# Reading a nanobody interface on an archaeal thioredoxin

The target is thioredoxin from Ignisphaera aggregans, possibly a single domain of the protein. The site spans helices, a strand, an adjoining loop and the N-terminus.

Target sequence: MHGRCNVVIGNKYEDFESNSEVSKILDRIVSEYSRGSNLGRNACCNIPLNGVIFAKSYREFIDALESCKVVFVLITTTHCPYCKLFKPIFYRTAEQYSSKAAFIEVNADFVPEAALMFNVYSTPTTVVLIDGKVADGLIGYIPANYFKEYIDNLLDDIKCIQS

Starting nanobody: QVQLQESGGGLVQPGGSLRLSCAASGRTISDDDMSWFRQAPGKEREFVAVAYADGGDTFYADSVQGRFTVSRDDAKNTVYLQMNSLKPEDTAVYYCAIILFASREDGQDYWGQGTQVTVSS

In silico complex, binder last:
């Protein structure tokens, strides 16, 4: 056991047109944040957020990606003990940073498109997006102090304004 | 060489109590989140409880919430699992673990060899 679980994508998802559809979705997200930045606005989030956004469908997941300039996507699977170990850390961290970044949880057993979109093959994985672009992928369990330090350094570099 | 050594398992009747200990050597655990997992025959290993390094916070699987208590004594480099109101479904090998965040490369988790807990009449 190596601190993470494998993601298995069934063959009925092999027809997903990942490059074209993913590119269009991410391009739309980047375009929306660029328009905000071009207006001189530097807010971290477009709307106030409270805690984790639990995306239970593909549509909910895509909508949630537009919530903030900085987005953390926790990709899980149902029967992964490391996901259960990490979730409380993710939830507590989301509360601490709720006005500065979006925290999304999505279960790849129910929304496999999330794992496919970011080429995620193990859970838990935290995908980091900045202005709609993938900036990082944090694989496996992340201790609370390390995660907090990572986020503080990231947000300091971005210099966005809490509204 | 990091080693985790569990002890305190055994045979107990339903409703009984056991206290497991996990002594660490080769590493000071004061900055580590200390976890307990268990594995019953024919089942996947499952999370039981964690004692986080910072703040004294703990977290429990739903199946043990209210019955089990994890604690740590950093001066003794030891973590404990107090198991009360034991049920037959708690029968398993219990493992102490340190799950380390490797960088973006694979890292090394530390596991004990486990201690058997059997709850039977």
């Amino acid at each position: 056991m190596h601190g993470r679980c494998n993601v298995v994508i069934g063959n009925k998802y092999e027809d997903f047109e990942s490059n074209s559809e993913v590119s269009k979705i991410l391009d739309r997200i980047v375009s929306e944040y660029s328009r905000g930045s071009n207006l001189g606005r530097n807010a971290c989030c477009n709307i106030p957020l409270n805690g984790v956004i639990f995306a239970k469908s593909y549509r909910e997941f895509i909508d949630a990606l537009e919530s903030c300039k900085v987005v953390f996507v926790l990709i899980t699977t149902t029967h992964c003990p490391y996901c259960k170990l990490f979730k409380p850390i993710f939830y507590r961290t989301a509360e601490q940073y709720s006005s500065k970044a979006a925290f999304i949880e999505v279960n790849a057993d129910f929304v496999p498109e999330a794992a496919l979109m970011f080429n995620v093959y193990s859970t838990p994985t935290t995908v980091v997006l900045i202005d709609g672009k993938v900036a990082d992928g944090l694989i496996g369990y992340i201790p609370a102090n390390y995660f907090k330090e990572y986020i503080d350094n990231l947000l300091d570099d971005i210099k966005c304004i809490q509204s | 060489q990091v080693q985790l050594q569990e002890s305190g398992g055994g045979l107990v009747q339903p409703g009984g109590s056991l206290r497991l200990s996990c002594a660490a050597s080769g590493r000071t655990i004061s900055d580590d989140d200390m976890s307990w997992f268990r594995q019953a025959p024919g089942k996947e290993r499952e999370f039981v409880a964690v004692a986080y390094a910072d703040g004294g916070d703990t977290f429990y699987a739903d199946s043990v919430q209210g019955r089990f208590t994890v604690s740590r004594d950093d001066a003794k480099n030891t973590v404990y699992l107090q198991m009360n109101s034991l049920k037959p479904e708690d029968t398993a090998v219990y493992y102490c673990a340190i799950i380390l965040f490797a960088s973006r490369e694979d890292g090394q988790d530390y596991w004990g060899q486990g201690t058997q807990v059997t709850v039977s009449s």

Numbering runs sequentially along each chain rather than following an antibody scheme, and residues belong to the nanobody unless marked as the target's. Nothing here was measured: all structures and outcomes come from computational prediction. Each mutant is built from, and compared with, the current lead, initially the starting nanobody.

## 1. L100→G

L100, in CDR3, has no lasting contact with the target. What does removing its side chain do?

The mutant is predicted to bind far better and becomes the current lead. G100 only grazes target H2 and Y141, too little to explain the gain. Glycine's flexibility may help neighbouring I99 and F101 settle.

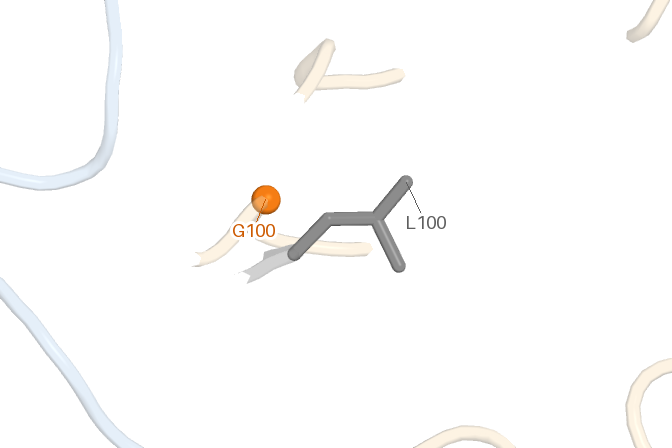
L100→G has no target residue near enough to draw; close-ups show old side chains in gray, new ones in orange and target residues in blue. Throughout, dashed lines are the polar contacts of just the one model drawn; the text follows the consensus of the predictions, so the two can differ.

## 2. F101→W

F101, in CDR3, rests against target P143 and Y146. How does a larger ring fare?

It is predicted to bind worse and is dropped. W101 reaches target L138, I142 and Y146 and hydrogen-bonds to the backbone of target I139, but leaves target P143, while F37 loses target Y82. The bulkier ring may disturb the overall fit.

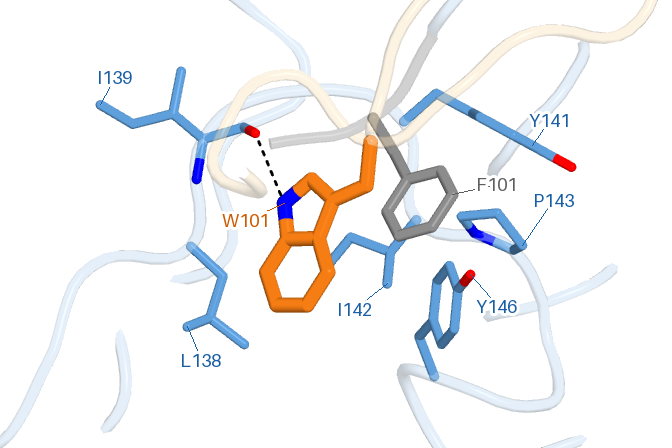
F101→W with target L138, I139, I142, P143 and Y146.

## 3. D57→N

D57, in CDR2, forms a salt bridge with target R92. What happens without its charge?

Predicted binding is better, making this the current lead. N57 still lies against target R92, without the salt bridge. The contacts leave the gain unexplained, though a neutral group may cost less to strip of water.

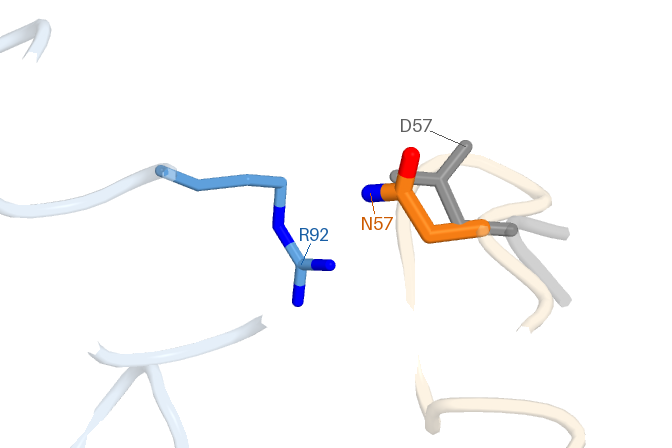
D57→N beside target R92.

## 4. S35→W

S35, in CDR1, just brushes target L85. What does tryptophan do here?

This mutant is predicted to bind far worse and is discarded. W35 meets target L85 and hydrogen-bonds to target Y141, but the nanobody shifts: framework F37 loses target P81 and Y82, and F47 loses target P81. The ring probably wedges the surfaces apart.

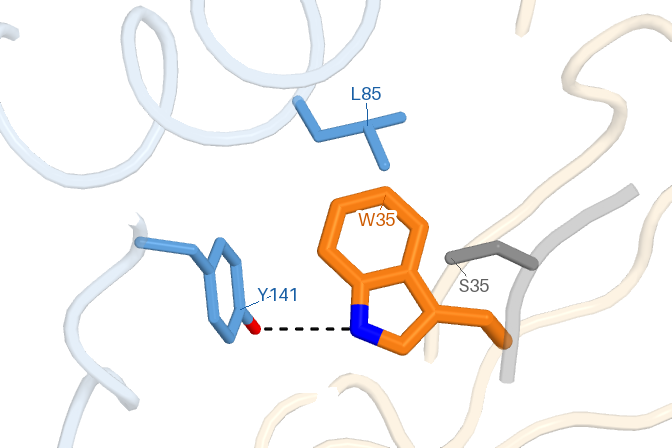
S35→W with target L85 and Y141.

## 5. G107→T

G107, in CDR3, skims target H2. Does adding a side chain matter?

Predicted binding is about the same, so the current lead stays. T107 makes a backbone hydrogen bond to target H2, perhaps worth little at an exposed chain end.

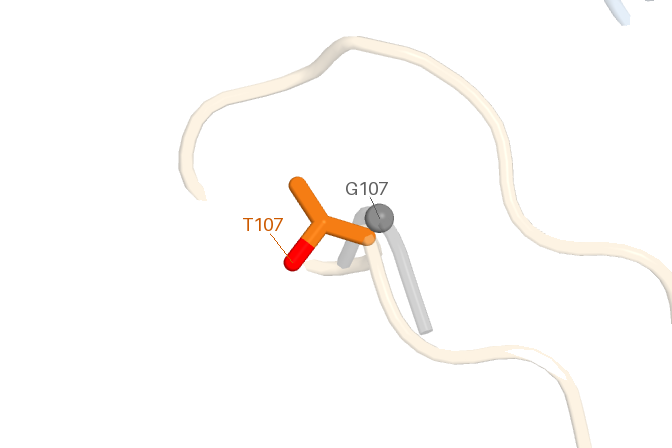
G107→T, with no target residue close enough to show.

## 6. S35→D

S35 is in light contact with target L85. How does a small acidic residue compare?

It is predicted to bind far worse and is not kept. No reliable binding arrangement emerges. A charge is probably costly beside leucine; together with the tryptophan result, this suggests a snug spot suited to something small and neutral.

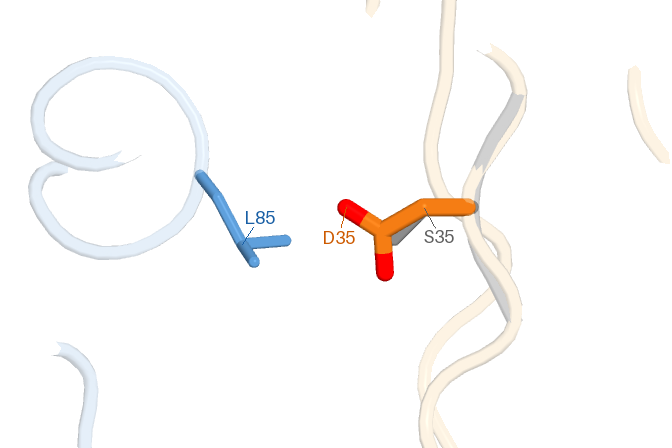
S35→D overlaid on the current lead's pose, near target L85.

## 7. G55→D/A102→P/E105→P

A102, in CDR3, grazes target I139, while G55 in CDR2 and E105 in CDR3 have no persistent contacts. What do an acid and two prolines bring?

Predicted binding hardly changes, and none is kept. D55 forms a salt bridge with target R92 as N57 lets go of it, possibly an even trade. P102 brushes target I139 and Y141, and P105 stays clear.

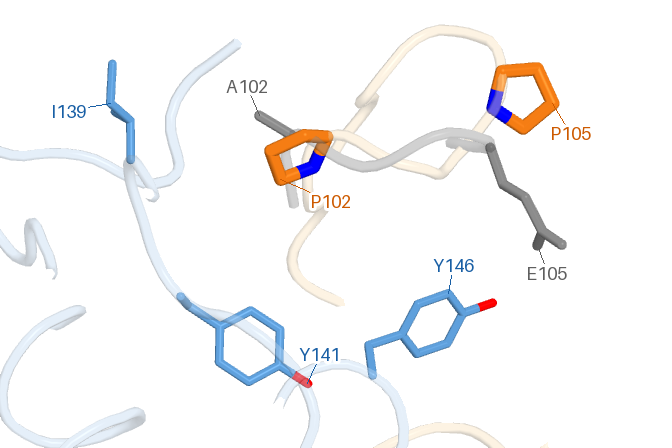
A102→P/E105→P with target I139, Y141 and Y146.

## 8. Y52→R/F101→L/R104→W

Y52, in CDR2, hydrogen-bonds to the backbone of target L85 and covers target P88 and I89. F101 meets target Y141, P143 and Y146, and R104 in CDR3 skims target Y146. What follows from replacing all three?

The combination is predicted to bind far worse and is set aside. The model cannot place it with confidence. Losing two interface rings and putting a positive charge near target R92 could both contribute, but no replacement can be singled out.

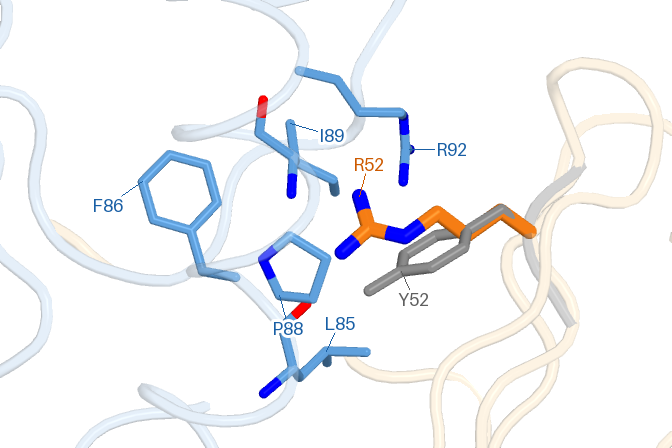
Y52→R overlaid on the current lead's pose, with target L85, P88, I89 and R92.

## 9. F59→N/G107→D/D109→E

F59, in CDR2, leans on target P88. In CDR3, G107 grazes target H2, while D109 contacts it and hydrogen-bonds to the backbone of target G3. How does this set compare?

The prediction is essentially level, and the current lead stands. N59 keeps target P88 and hydrogen-bonds to the backbone of target K84, whose side chain gains a salt bridge with D62. However, F47 loses target L85, and D107 and E109 only brush the target's N-terminus. Gains and losses may cancel.

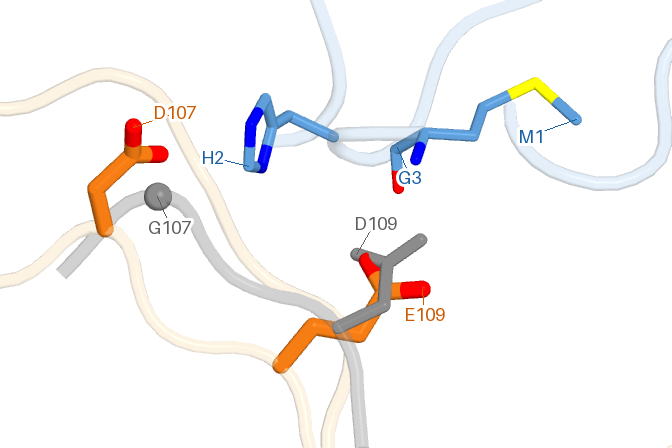
G107→D/D109→E with target M1, H2 and G3.

## 10. F101→M

The ring of F101 sits against target Y141, P143 and Y146. What does a flexible hydrophobic chain do instead?

Methionine is predicted to bind worse, so phenylalanine stays. M101 contacts target I142, P143 and Y146. Since tryptophan also fell short, shape probably matters: a flat, six-membered ring may suit this proline and tyrosine surface.

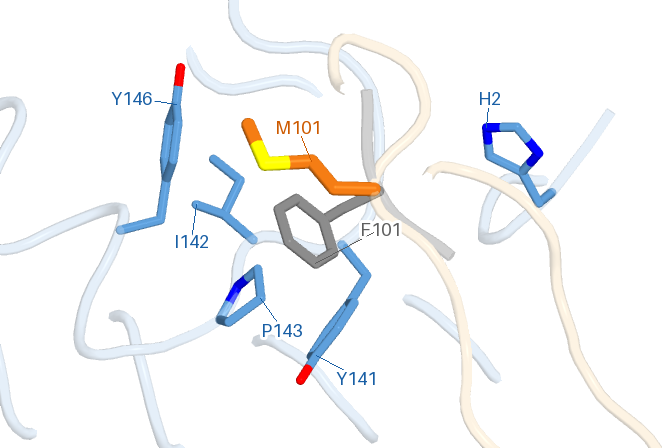
F101→M with target Y141, I142, P143 and Y146.

## 11. G55→D/S103→G/E105→P

Neither G55 nor CDR3's S103 and E105 touch the target consistently. What comes of changing them together?

The mutant is predicted to bind about as well and is not carried forward. D55 again pairs with target R92 while N57 loses it. G103 skims target Y146 and P105 remains apart, so CDR3 seems to gain little.

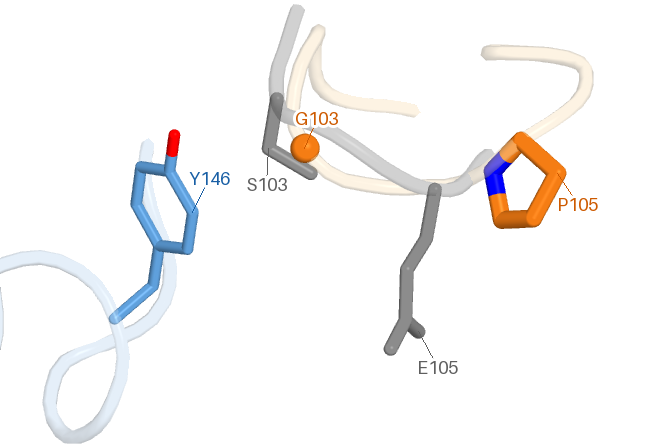
S103→G/E105→P near target Y146.

## 12. S35→W/Y52→Q/S103→P

S35 brushes target L85. Y52 hydrogen-bonds to that residue's backbone and lies over target P88 and I89, while S103 has no steady partner. What is the joint effect?

Predicted binding is far worse, and the mutant is dropped. No dependable pose is found. S35→W was damaging alone and may be enough to explain this, leaving the other replacements' effects unknown.

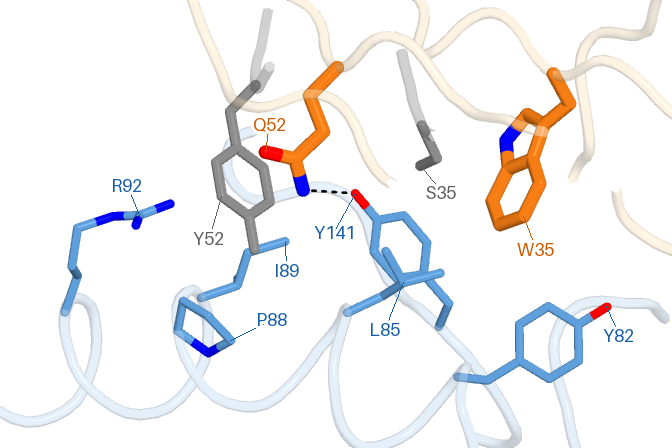
S35→W/Y52→Q with target Y82, L85, P88, I89, R92 and Y141.

## 13. F59→Y

F59 rests on target P88. Does a hydroxyl on its ring make a difference?

Little changes in predicted binding, and F59 is retained. Y59 keeps target P88 and also reaches target K84, suggesting room for the hydroxyl but little use for it.

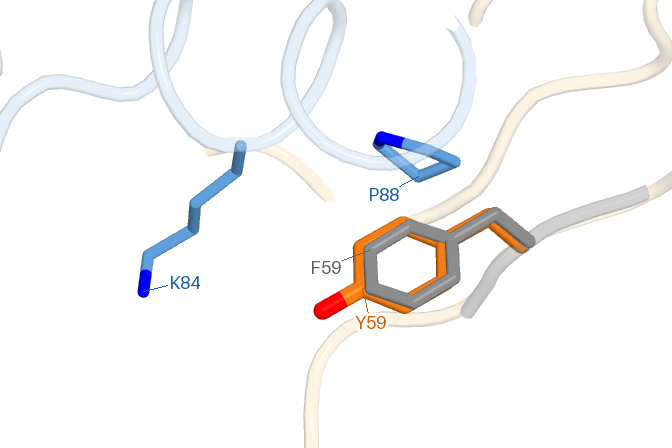
F59→Y with target K84 and P88.

## 14. G55→D/N57→S/S103→R

N57 lies against target R92, whereas G55 and S103 lack stable contacts. How do these replacements fare together?

They are predicted to bind better, and all three enter the current lead. D55 forms a salt bridge with target R92, which S57 only grazes. R103 forms a salt bridge with target D136, hydrogen-bonds to the backbone of target G137 and lies along target Y146. D54 also gains target A144, and F101 trades target Y141 for I142.

Earlier mutants containing G55→D were level, so arginine's reach to the strand is a plausible cause, although nothing isolates it.

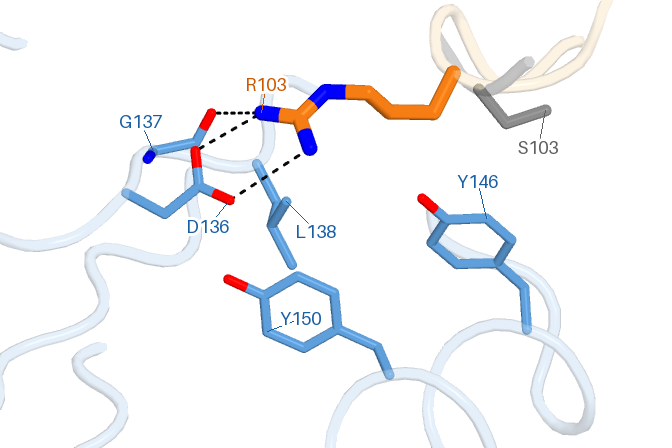
S103→R with target D136, G137, L138, Y146 and Y150.

## 15. F101→Y

F101 now contacts target I142, P143 and Y146. How does tyrosine compare?

It is predicted to bind much the same and is not adopted. Y101 keeps those contacts, consistent with a preference for a six-membered ring. Nearby, A102 gains target H2 as D109 loses it.

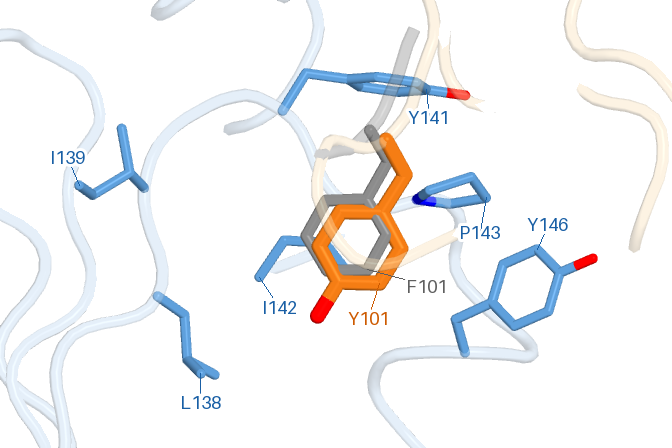
F101→Y with target L138, I139, I142, P143 and Y146.

## The resulting design

The best design overall is mutant 14, which differs from the start by G55→D/D57→S/L100→G/S103→R. It is predicted to bind far better than the starting nanobody, with a confidently modelled interface.

Final nanobody: QVQLQESGGGLVQPGGSLRLSCAASGRTISDDDMSWFRQAPGKEREFVAVAYADDGSTFYADSVQGRFTVSRDDAKNTVYLQMNSLKPEDTAVYYCAIIGFARREDGQDYWGQGTQVTVSS

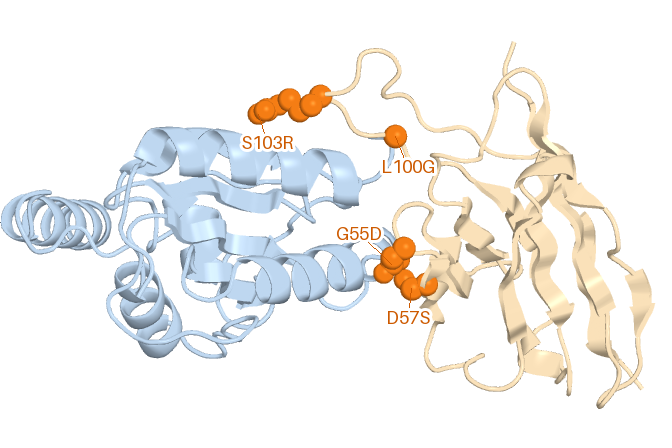
The final complex, with the target in pale blue, the nanobody in pale orange and side chains that differ from the start as orange spheres.

## What this target wants from a binder

The predictions favor a hydrophobic, largely aromatic core. F37, F47, V50 and I99 cover target P81, Y82 and L85, while Y52 and F59 meet target P88. Y52 also covers target I89, though it is never varied alone. Position 101 does best with phenylalanine or tyrosine against target I142, P143 and Y146, and glycine is strongly preferred to leucine at 100.

Polar contacts surround this core. D54 and D55 pair with target R92, R103 pairs with target D136, D33 hydrogen-bonds to target Y141, and D109 meets the target's N-terminus. Position 57 is favored neutral.

The predictions argue against bulk or negative charge at 35, where serine fits, and against tryptophan or methionine at 101. An added hydrogen bond or salt bridge does not ensure better predicted binding, especially if it displaces existing contacts.